Interviewer: The target is acylphosphatase from Alphaproteobacteria: MQAVRVRIFGQVQGVGYRQWVEVTARANGLTGWVRNRADGSVEAIFQGTVVQVQQIVADCRRGPISARVSHVESEEVSFDPALAASFVRLSTV

The starting nanobody, numbered sequentially rather than by antibody convention, is: QVQLQESGGGLVQAGGSLRLSCAASGSDISDDIGGWYRQAPGKEREFVAAISGGGSTNYADSVKGRFTISRDNAKNTVYLQMNSLKPEDTAVYYCAVLRLSYEIRRYWGQGTQVTVSS

Co-folded model of the target and the binder:
């Protein structure tokens, strides 16, 4: 099992990015959360198998059809079993 | 903030059952992740179970099939039903609430002792 935190930059808010992440994460059995940041970026935690986590991080470089992603930062973080029950969309911070 | 009060702990024979309750006050926890952890003497606190605001659950392998986490949002309360108890389940059980608002924060109860005798 792996956990990563990502920050997605570009034209990524107001284009259905969080909903796309939520749907994609749930479809692939990933847990964690996604939110908008006040700086215009999207932030997420993905938890799951190494293969599934690596795949969604790669998919974030495209995002939904309306997004224009310029850059994705990722870092490995500690797996949190309390977050392993669901994938949720959080409020903007 | 959120204050958590556990109850339902005690002494029980191996094979028995107990139900722990965690009543929250100070704010509504319906959208938060409820959880249970435990700590045996001389050991680190370990994860037992979690339940999301939407009712999805996750369990530690050591308790899967024997323990059930649930919630009653009308009572602002999280529960742990513990069946088929074993001596190795002896620990202080802690309720936790993980709030995923703009500041991600975990709140803890004070703990309740569960002792399983052979």
């Amino acid at each position: 099992m792996q956990a990563v935190r990502v920050r997605i930059f570009g034209q990524v808010q107001g284009v259905g990015y969080r909903q796309w992440v939520e749907v994609t994460a749930r479809a692939n059995g990933l847990t964690g959360w996604v939110r908008n940041r006040a700086d215009g970026s999207v932030e997420a935690i993905f938890q799951g198998t190494v293969v599934q986590v690596q795949q969604i991080v790669a998919d974030c470089r495209r995002g939904p059809i309306s997004a224009r992603v310029s850059h994705v930062e990722s870092e490995e973080v500690s797996f949190d079993p309390a977050l392993a029950a669901s994938f949720v969309r959080l409020s903007t911070v | 903030q959120v204050q958590l009060q556990e109850s339902g702990g005690g002494l029980v024979q191996a094979g028995g059952s107990l139900r722990l309750s965690c009543a929250a006050s100070g704010s509504d926890i319906s959208d938060d992740i409820g959880g249970w952890y435990r700590q045996a003497p001389g050991k680190e606190r370990e994860f037992v179970a979690a339940i999301s605001g939407g009712g999805s659950t996750n369990y530690a392998d050591s308790v899967k099939g024997r323990f059930t986490i649930s919630r009653d949002n009308a009572k602002n309360t999280v529960y742990l039903q513990m069946n088929s108890l074993k001596p190795e389940d002896t620990a202080v059980y802690y309720c936790a609430v993980l709030r995923l608002s703009y500041e991600i924060r975990r709140y803890w109860g004070q703990g309740t002792q569960v002792t399983v005798s052979s």

Designer: All structures and binding effects here are computed and would need experimental confirmation.

Interviewer: Is the L100F/Y102V variant a weaker or stronger partner for the target?

Designer: Stronger, the predictions suggest. In CDR3, F100 keeps leucine's contacts with target L83 and L90 and also reaches W33, plausibly because its ring covers more of this hydrophobic patch. V102 still touches target V93 and, like binder S101, gains a backbone hydrogen bond to R35. Binder I104 now meets R35 too. Both substitutions carry forward.

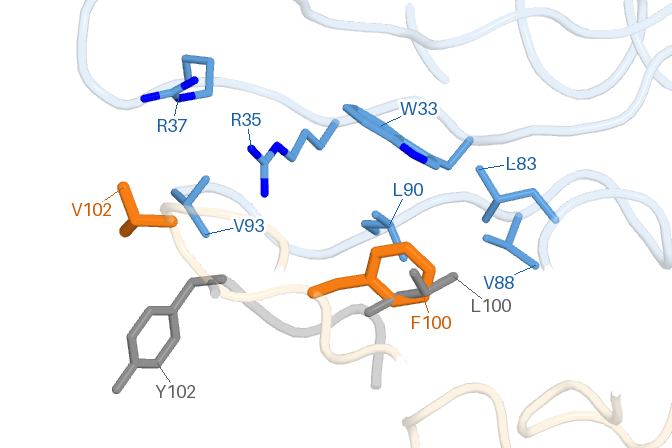
L100F/Y102V is shown near target W33, R35, L83, L90 and V93, with old side chains gray, new ones orange and target residues blue. Throughout, dashed lines are the polar contacts of just the one model drawn; the description keeps to bonds found in a majority of the models.

Interviewer: What does F100L/I104P do to binding, compared with that design?

Designer: Predicted binding is reduced. Leucine gives up target W33, and proline loses I104's packing against W33 and R35. Framework residue F47 also leaves target A82. Uncovering the tryptophan may be the cost, so the best design so far stays.

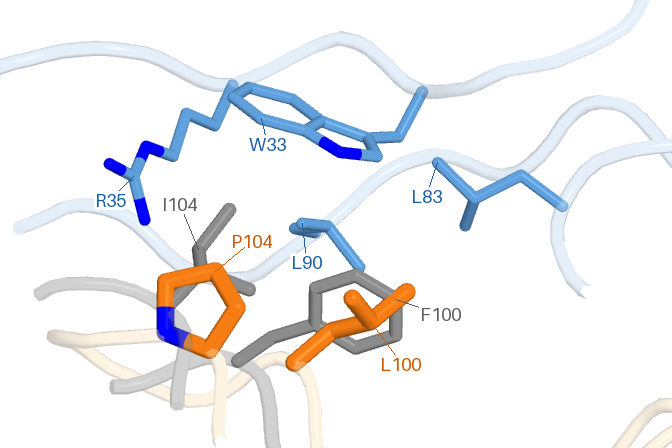
F100L/I104P is shown with target W33, R35, L83 and L90.

Interviewer: Does A50V/N58Q/L98G/F100R render the binder less effective?

Designer: Yes, far less effective in the model, which finds no reliable pose. In CDR2, A50 normally sits against target A82, and N58 hydrogen-bonds to the P81 backbone. In CDR3, L98 and F100 share target L83. Removing one hydrophobic side chain and making the other charged could undo that packing, but the blame cannot be divided.

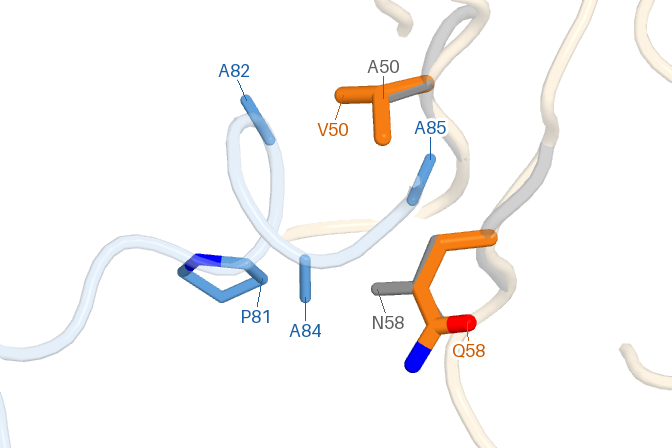
N58Q and A50V are laid onto the earlier pose beside target P81, A82, A84 and A85.

Interviewer: Predict the outcome of A50I/R106K on complex formation.

Designer: It is predicted to be strongly disfavoured, again without a dependable pose. Isoleucine may crowd target A82. Lysine keeps the positive charge but might not reproduce the salt bridge from R106, in CDR3, to target D80.

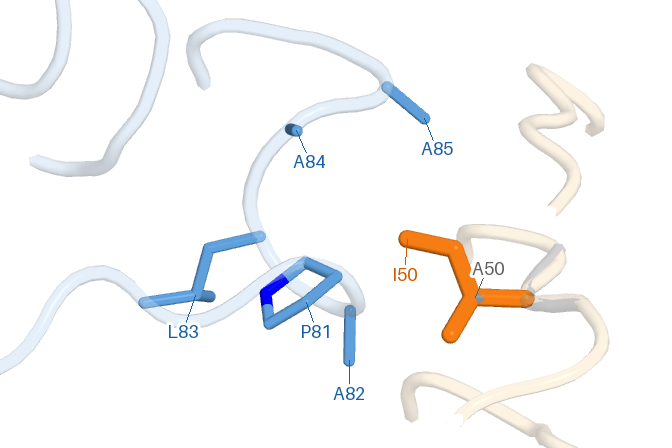
A50I is overlaid on the earlier pose near target P81, A82 and L83.

Interviewer: Is S101D/E103D a weaker or stronger partner?

Designer: Apparently neither, by prediction. Binder position 101 bonds to target R35 through its backbone, which aspartate preserves, and position 103 has no lasting contact either way. The substitutions are not kept.

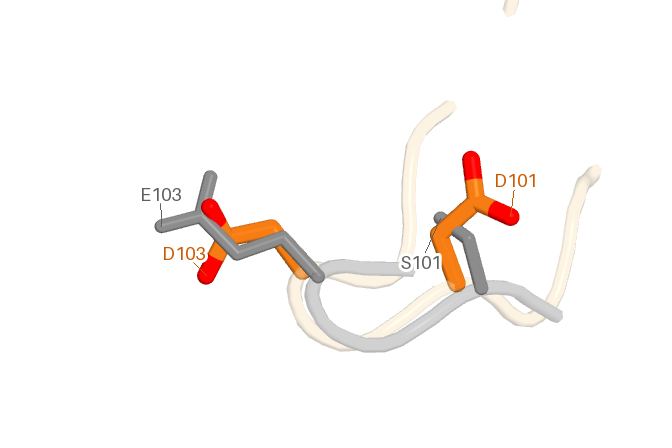
S101D/E103D is shown with no target residue close enough to draw.

Interviewer: Summarise the binding consequence of S56V/N58I/L98K/R106H.

Designer: Greatly reduced binding is expected. In CDR2, V56 only grazes target A85, which serine rested against, and I58 cannot make asparagine's hydrogen bond. H106 loses target D80. K98 takes up that salt bridge but abandons L83. Binder I33, F100 and I104 also lose contact with A82, L83 and R35 respectively, so a replacement charge pair seems poor compensation.

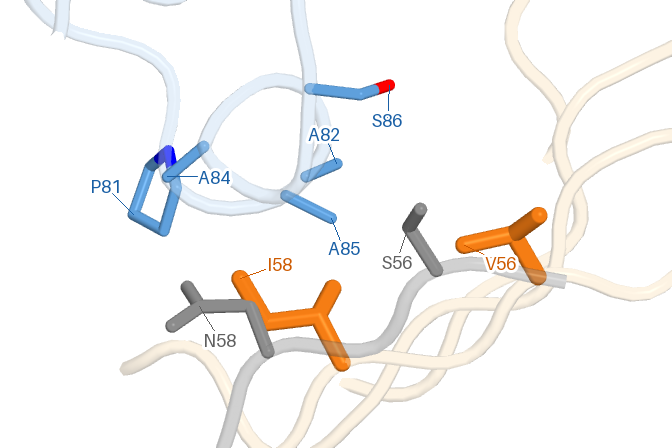
N58I and S56V are shown beside target P81, A84, A85 and S86.

Interviewer: Does I33D/A50F make the binder less effective?

Designer: Yes, much less, according to the model, and no trustworthy pose emerges. I33, in CDR1, normally lies against target A82 and L83, a nonpolar surface ill suited to aspartate. Phenylalanine at 50 may also be too large to fit against A82.

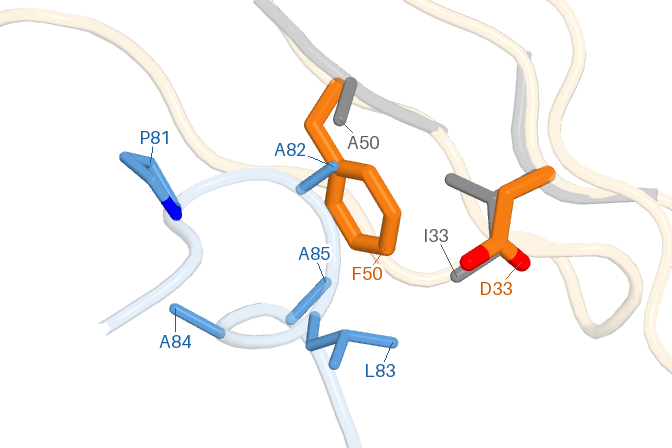
I33D/A50F is placed on the earlier pose near target P81, A82 and L83.

Interviewer: How would S52D/S56E/N58Y/V102I affect complex formation?

Designer: It is predicted to be disfavoured. In CDR2, D52 hydrogen-bonds to target S86, which serine hardly reached, and E56 extends across A85 and S86. However, Y58 trades the hydrogen bond to P81 for packing. I102 only brushes target R35 and V93, and binder I104 loses R35. Those losses seem to outweigh the gains.

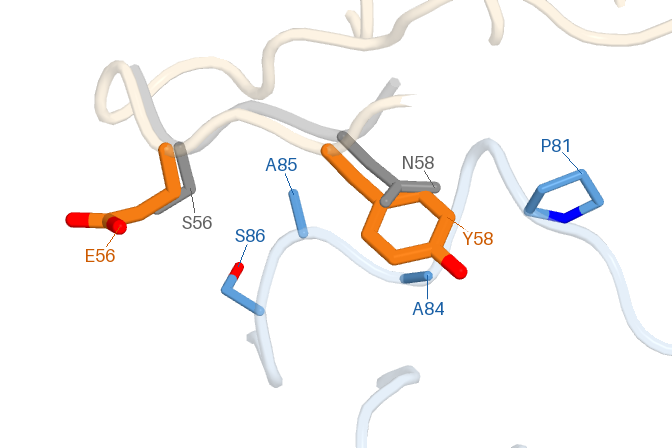
N58Y and S56E are shown with target P81, A84, A85 and S86.

Interviewer: Is I33L/S52T/S101N/V102I a weaker or stronger partner?

Designer: Neither, the model suggests, so it is not adopted. L33 keeps target A82 and L83, T52 stays marginal, and N101 retains the backbone bond to R35. This time I102 holds both R35 and V93, so its earlier loosening probably depended on the accompanying substitutions.

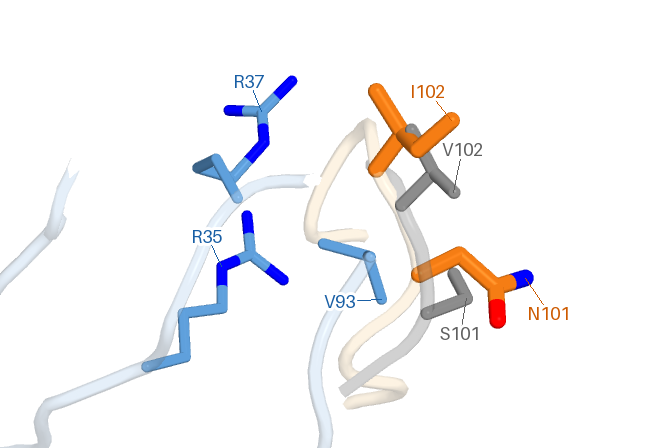
V102I and S101N are shown near target R35, R37 and V93.

Interviewer: What is the binding consequence of A50G/I104L?

Designer: Sharply reduced binding, as computed. Glycine lacks the methyl group that touched target A82, and L104 keeps W33 but loses R35. Designs with larger residues at 50 also fare badly, so alanine may be just the size that fits, though it is never changed alone.

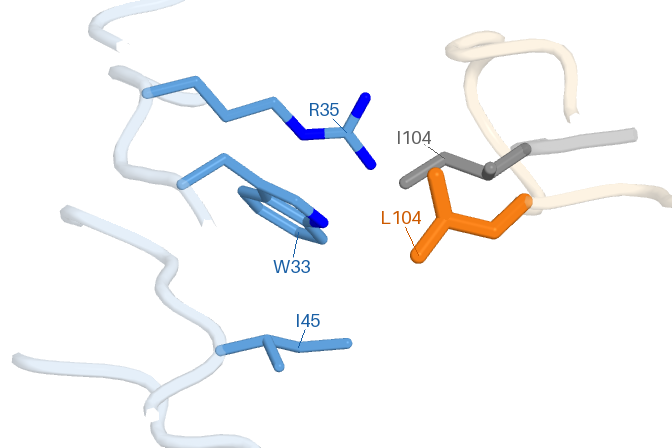
I104L is shown with target W33, R35 and I45.

Interviewer: Does S52Y/N58M/F100D/S101D leave the binder less effective?

Designer: Yes, far less in the prediction, with no credible pose. S101D was tolerated earlier, making it a less likely cause. Aspartate at 100 would put a charge against target W33, L83 and L90, methionine cannot replace N58's hydrogen bond, and tyrosine adds bulk near target S86.

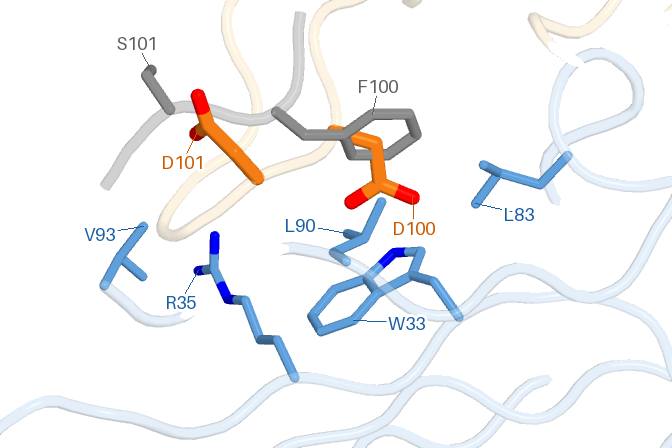
F100D and S101D are laid onto the earlier pose near target W33, R35, L83 and L90.

Interviewer: Predict the effect of I33L/N58F on complex formation.

Designer: The complex is expected to be strongly disfavoured. F58 lies against target P81, A84 and A85 without the hydrogen bond, and L33 keeps A82 but loses L83. Binder S56, F100 and I104 slip from A85, W33 and R35 respectively. Since I33L was tolerated in another combination, suspicion falls on N58F, whose ring may shift the binder.

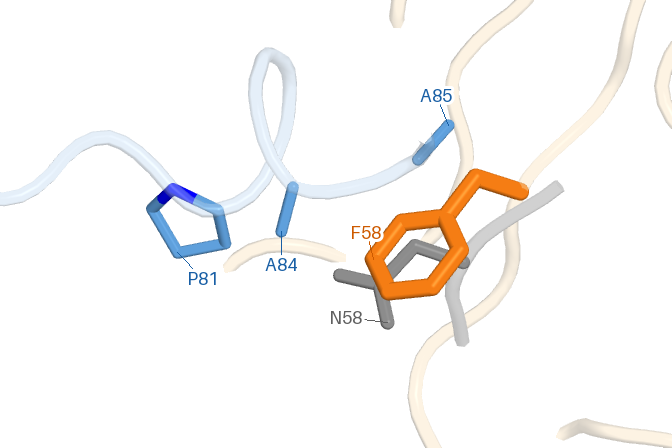
N58F is shown against target P81, A84 and A85.

Interviewer: Is G53S/S101T a weaker or stronger partner?

Designer: Stronger, it appears from the model, and this becomes the best design so far. The contacts don't explain why: position 53, in CDR2, makes no consistent contact before or after, and T101 keeps the same backbone bond to target R35.

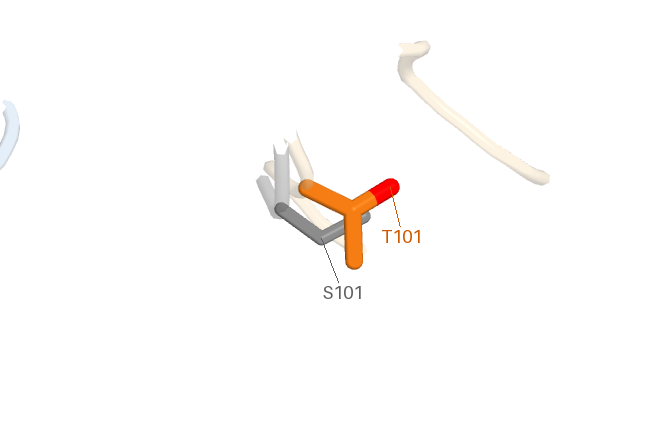
S101T is shown with no target residue near enough to draw.

Interviewer: Summarise what S56G/R106T does to that design's binding.

Designer: Predicted binding is greatly reduced. Glycine scarcely reaches target A85, and threonine, short and uncharged, loses the salt bridge to D80. Binder L98 moves from target L83 to A82, while V102 leaves V93, suggesting that the disturbance spreads along CDR3.

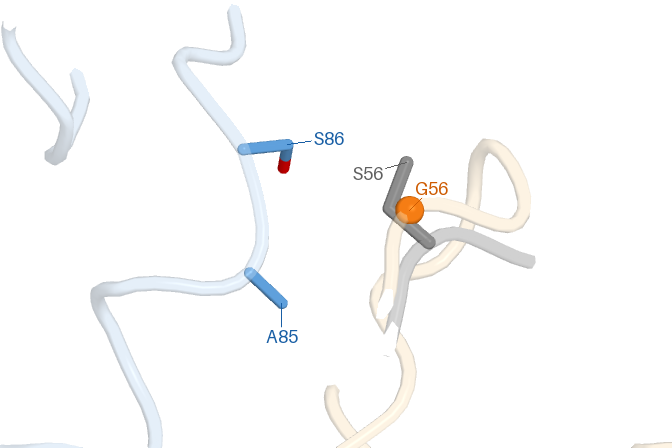
S56G is shown beside target A85 and S86.

Interviewer: Does I29F/S52N/S56R/R99V render the binder less effective?

Designer: No, more effective by prediction, and all of these carry forward. N52 hydrogen-bonds to target S86, and the longer R56 spans A85 and S86. F29 in CDR1 and V99 in CDR3 make no stable contact, like the residues they replace. Yet binder D31 now touches target L90 and hydrogen-bonds to the backbone and side chain of S91, perhaps because CDR1 settles differently. No single substitution can take the credit.

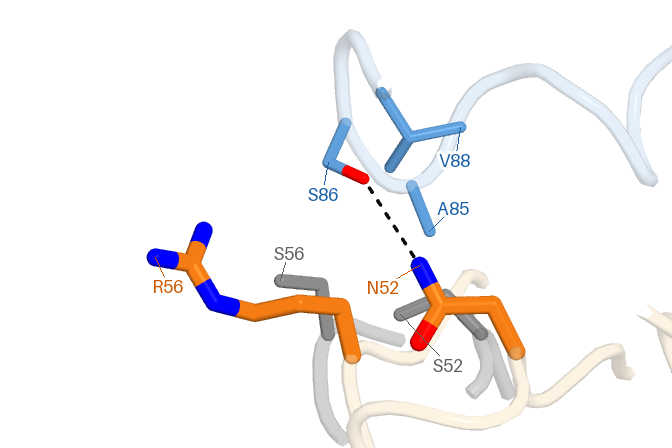
S56R and S52N are shown with target A85, S86 and V88.

Interviewer: What would F100L/V102E do to complex formation from there?

Designer: It is predicted to be heavily disfavoured. L100 keeps only target L90, losing W33, L83 and the backbone bond to R35 that F100 makes in the best design so far. E102 retains its own R35 bond and gains a salt bridge to R37, but gives up V93. Binder I104 loses R35 too. Again, a new charge pair does not seem to repay lost packing.

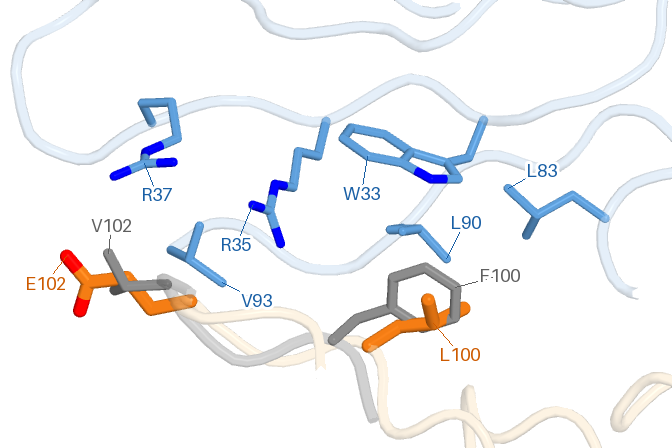
F100L/V102E is shown near target W33, R35, R37, L83, L90 and V93.

Interviewer: Is I104P/R106S a weaker or stronger partner?

Designer: Much weaker, the model indicates, and it cannot place the binder reliably. Proline lost the W33 and R35 contacts in an earlier design, and serine has no charge to pair with target D80, so this end of CDR3 probably loses its hold.

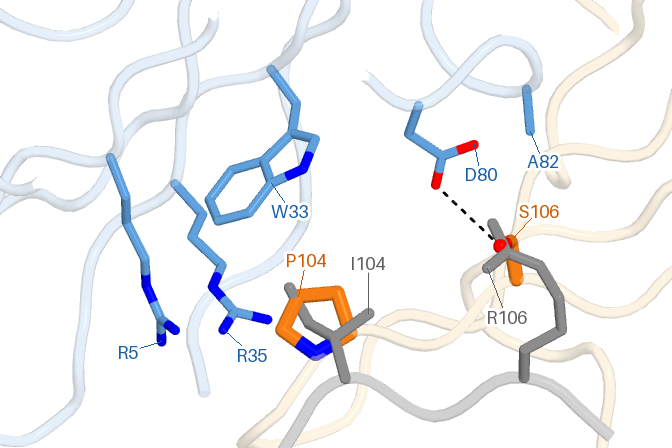
I104P/R106S is overlaid on the earlier pose near target W33, R35 and D80.

Interviewer: Which design is best overall?

Designer: The one combining I29F, S52N, G53S, S56R, R99V, L100F, S101T and Y102V. It is predicted to bind far better than the start, with a confidently modelled interface: QVQLQESGGGLVQAGGSLRLSCAASGSDFSDDIGGWYRQAPGKEREFVAAINSGGRTNYADSVKGRFTISRDNAKNTVYLQMNSLKPEDTAVYYCAVLVFTVEIRRYWGQGTQVTVSS

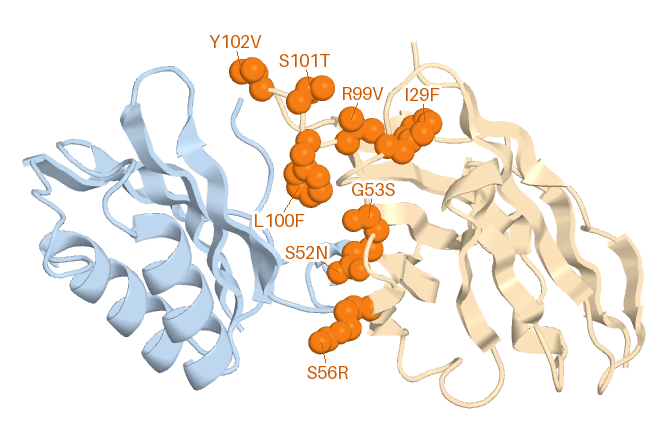
The final complex has the target pale blue, the binder pale orange and side chains that differ from the start as orange spheres.

Interviewer: What does this target want from a binder?

Designer: The predictions favour nonpolar cover for the target's P81–L83 helix and nearby W33 and L90. That means an aromatic F100, aliphatic I33, L98 and I104, framework F47 and a small A50.

Around that core, they favour N58 bonding to the target's P81 backbone and R106 pairing with D80. Every design replacing either fares worse, though always alongside other substitutions. CDR3 backbone at 100–102 bonds to target R35, with varied side chains tolerated at 101 and a compact hydrophobic one at 102 meeting V93. At the edges, N52 and R56 engage target S86, and D31 engages S91.

The predictions argue against charge at 33, 98 or 100, resizing A50, proline at 104, and trading established packing or the N58 hydrogen bond for new contacts.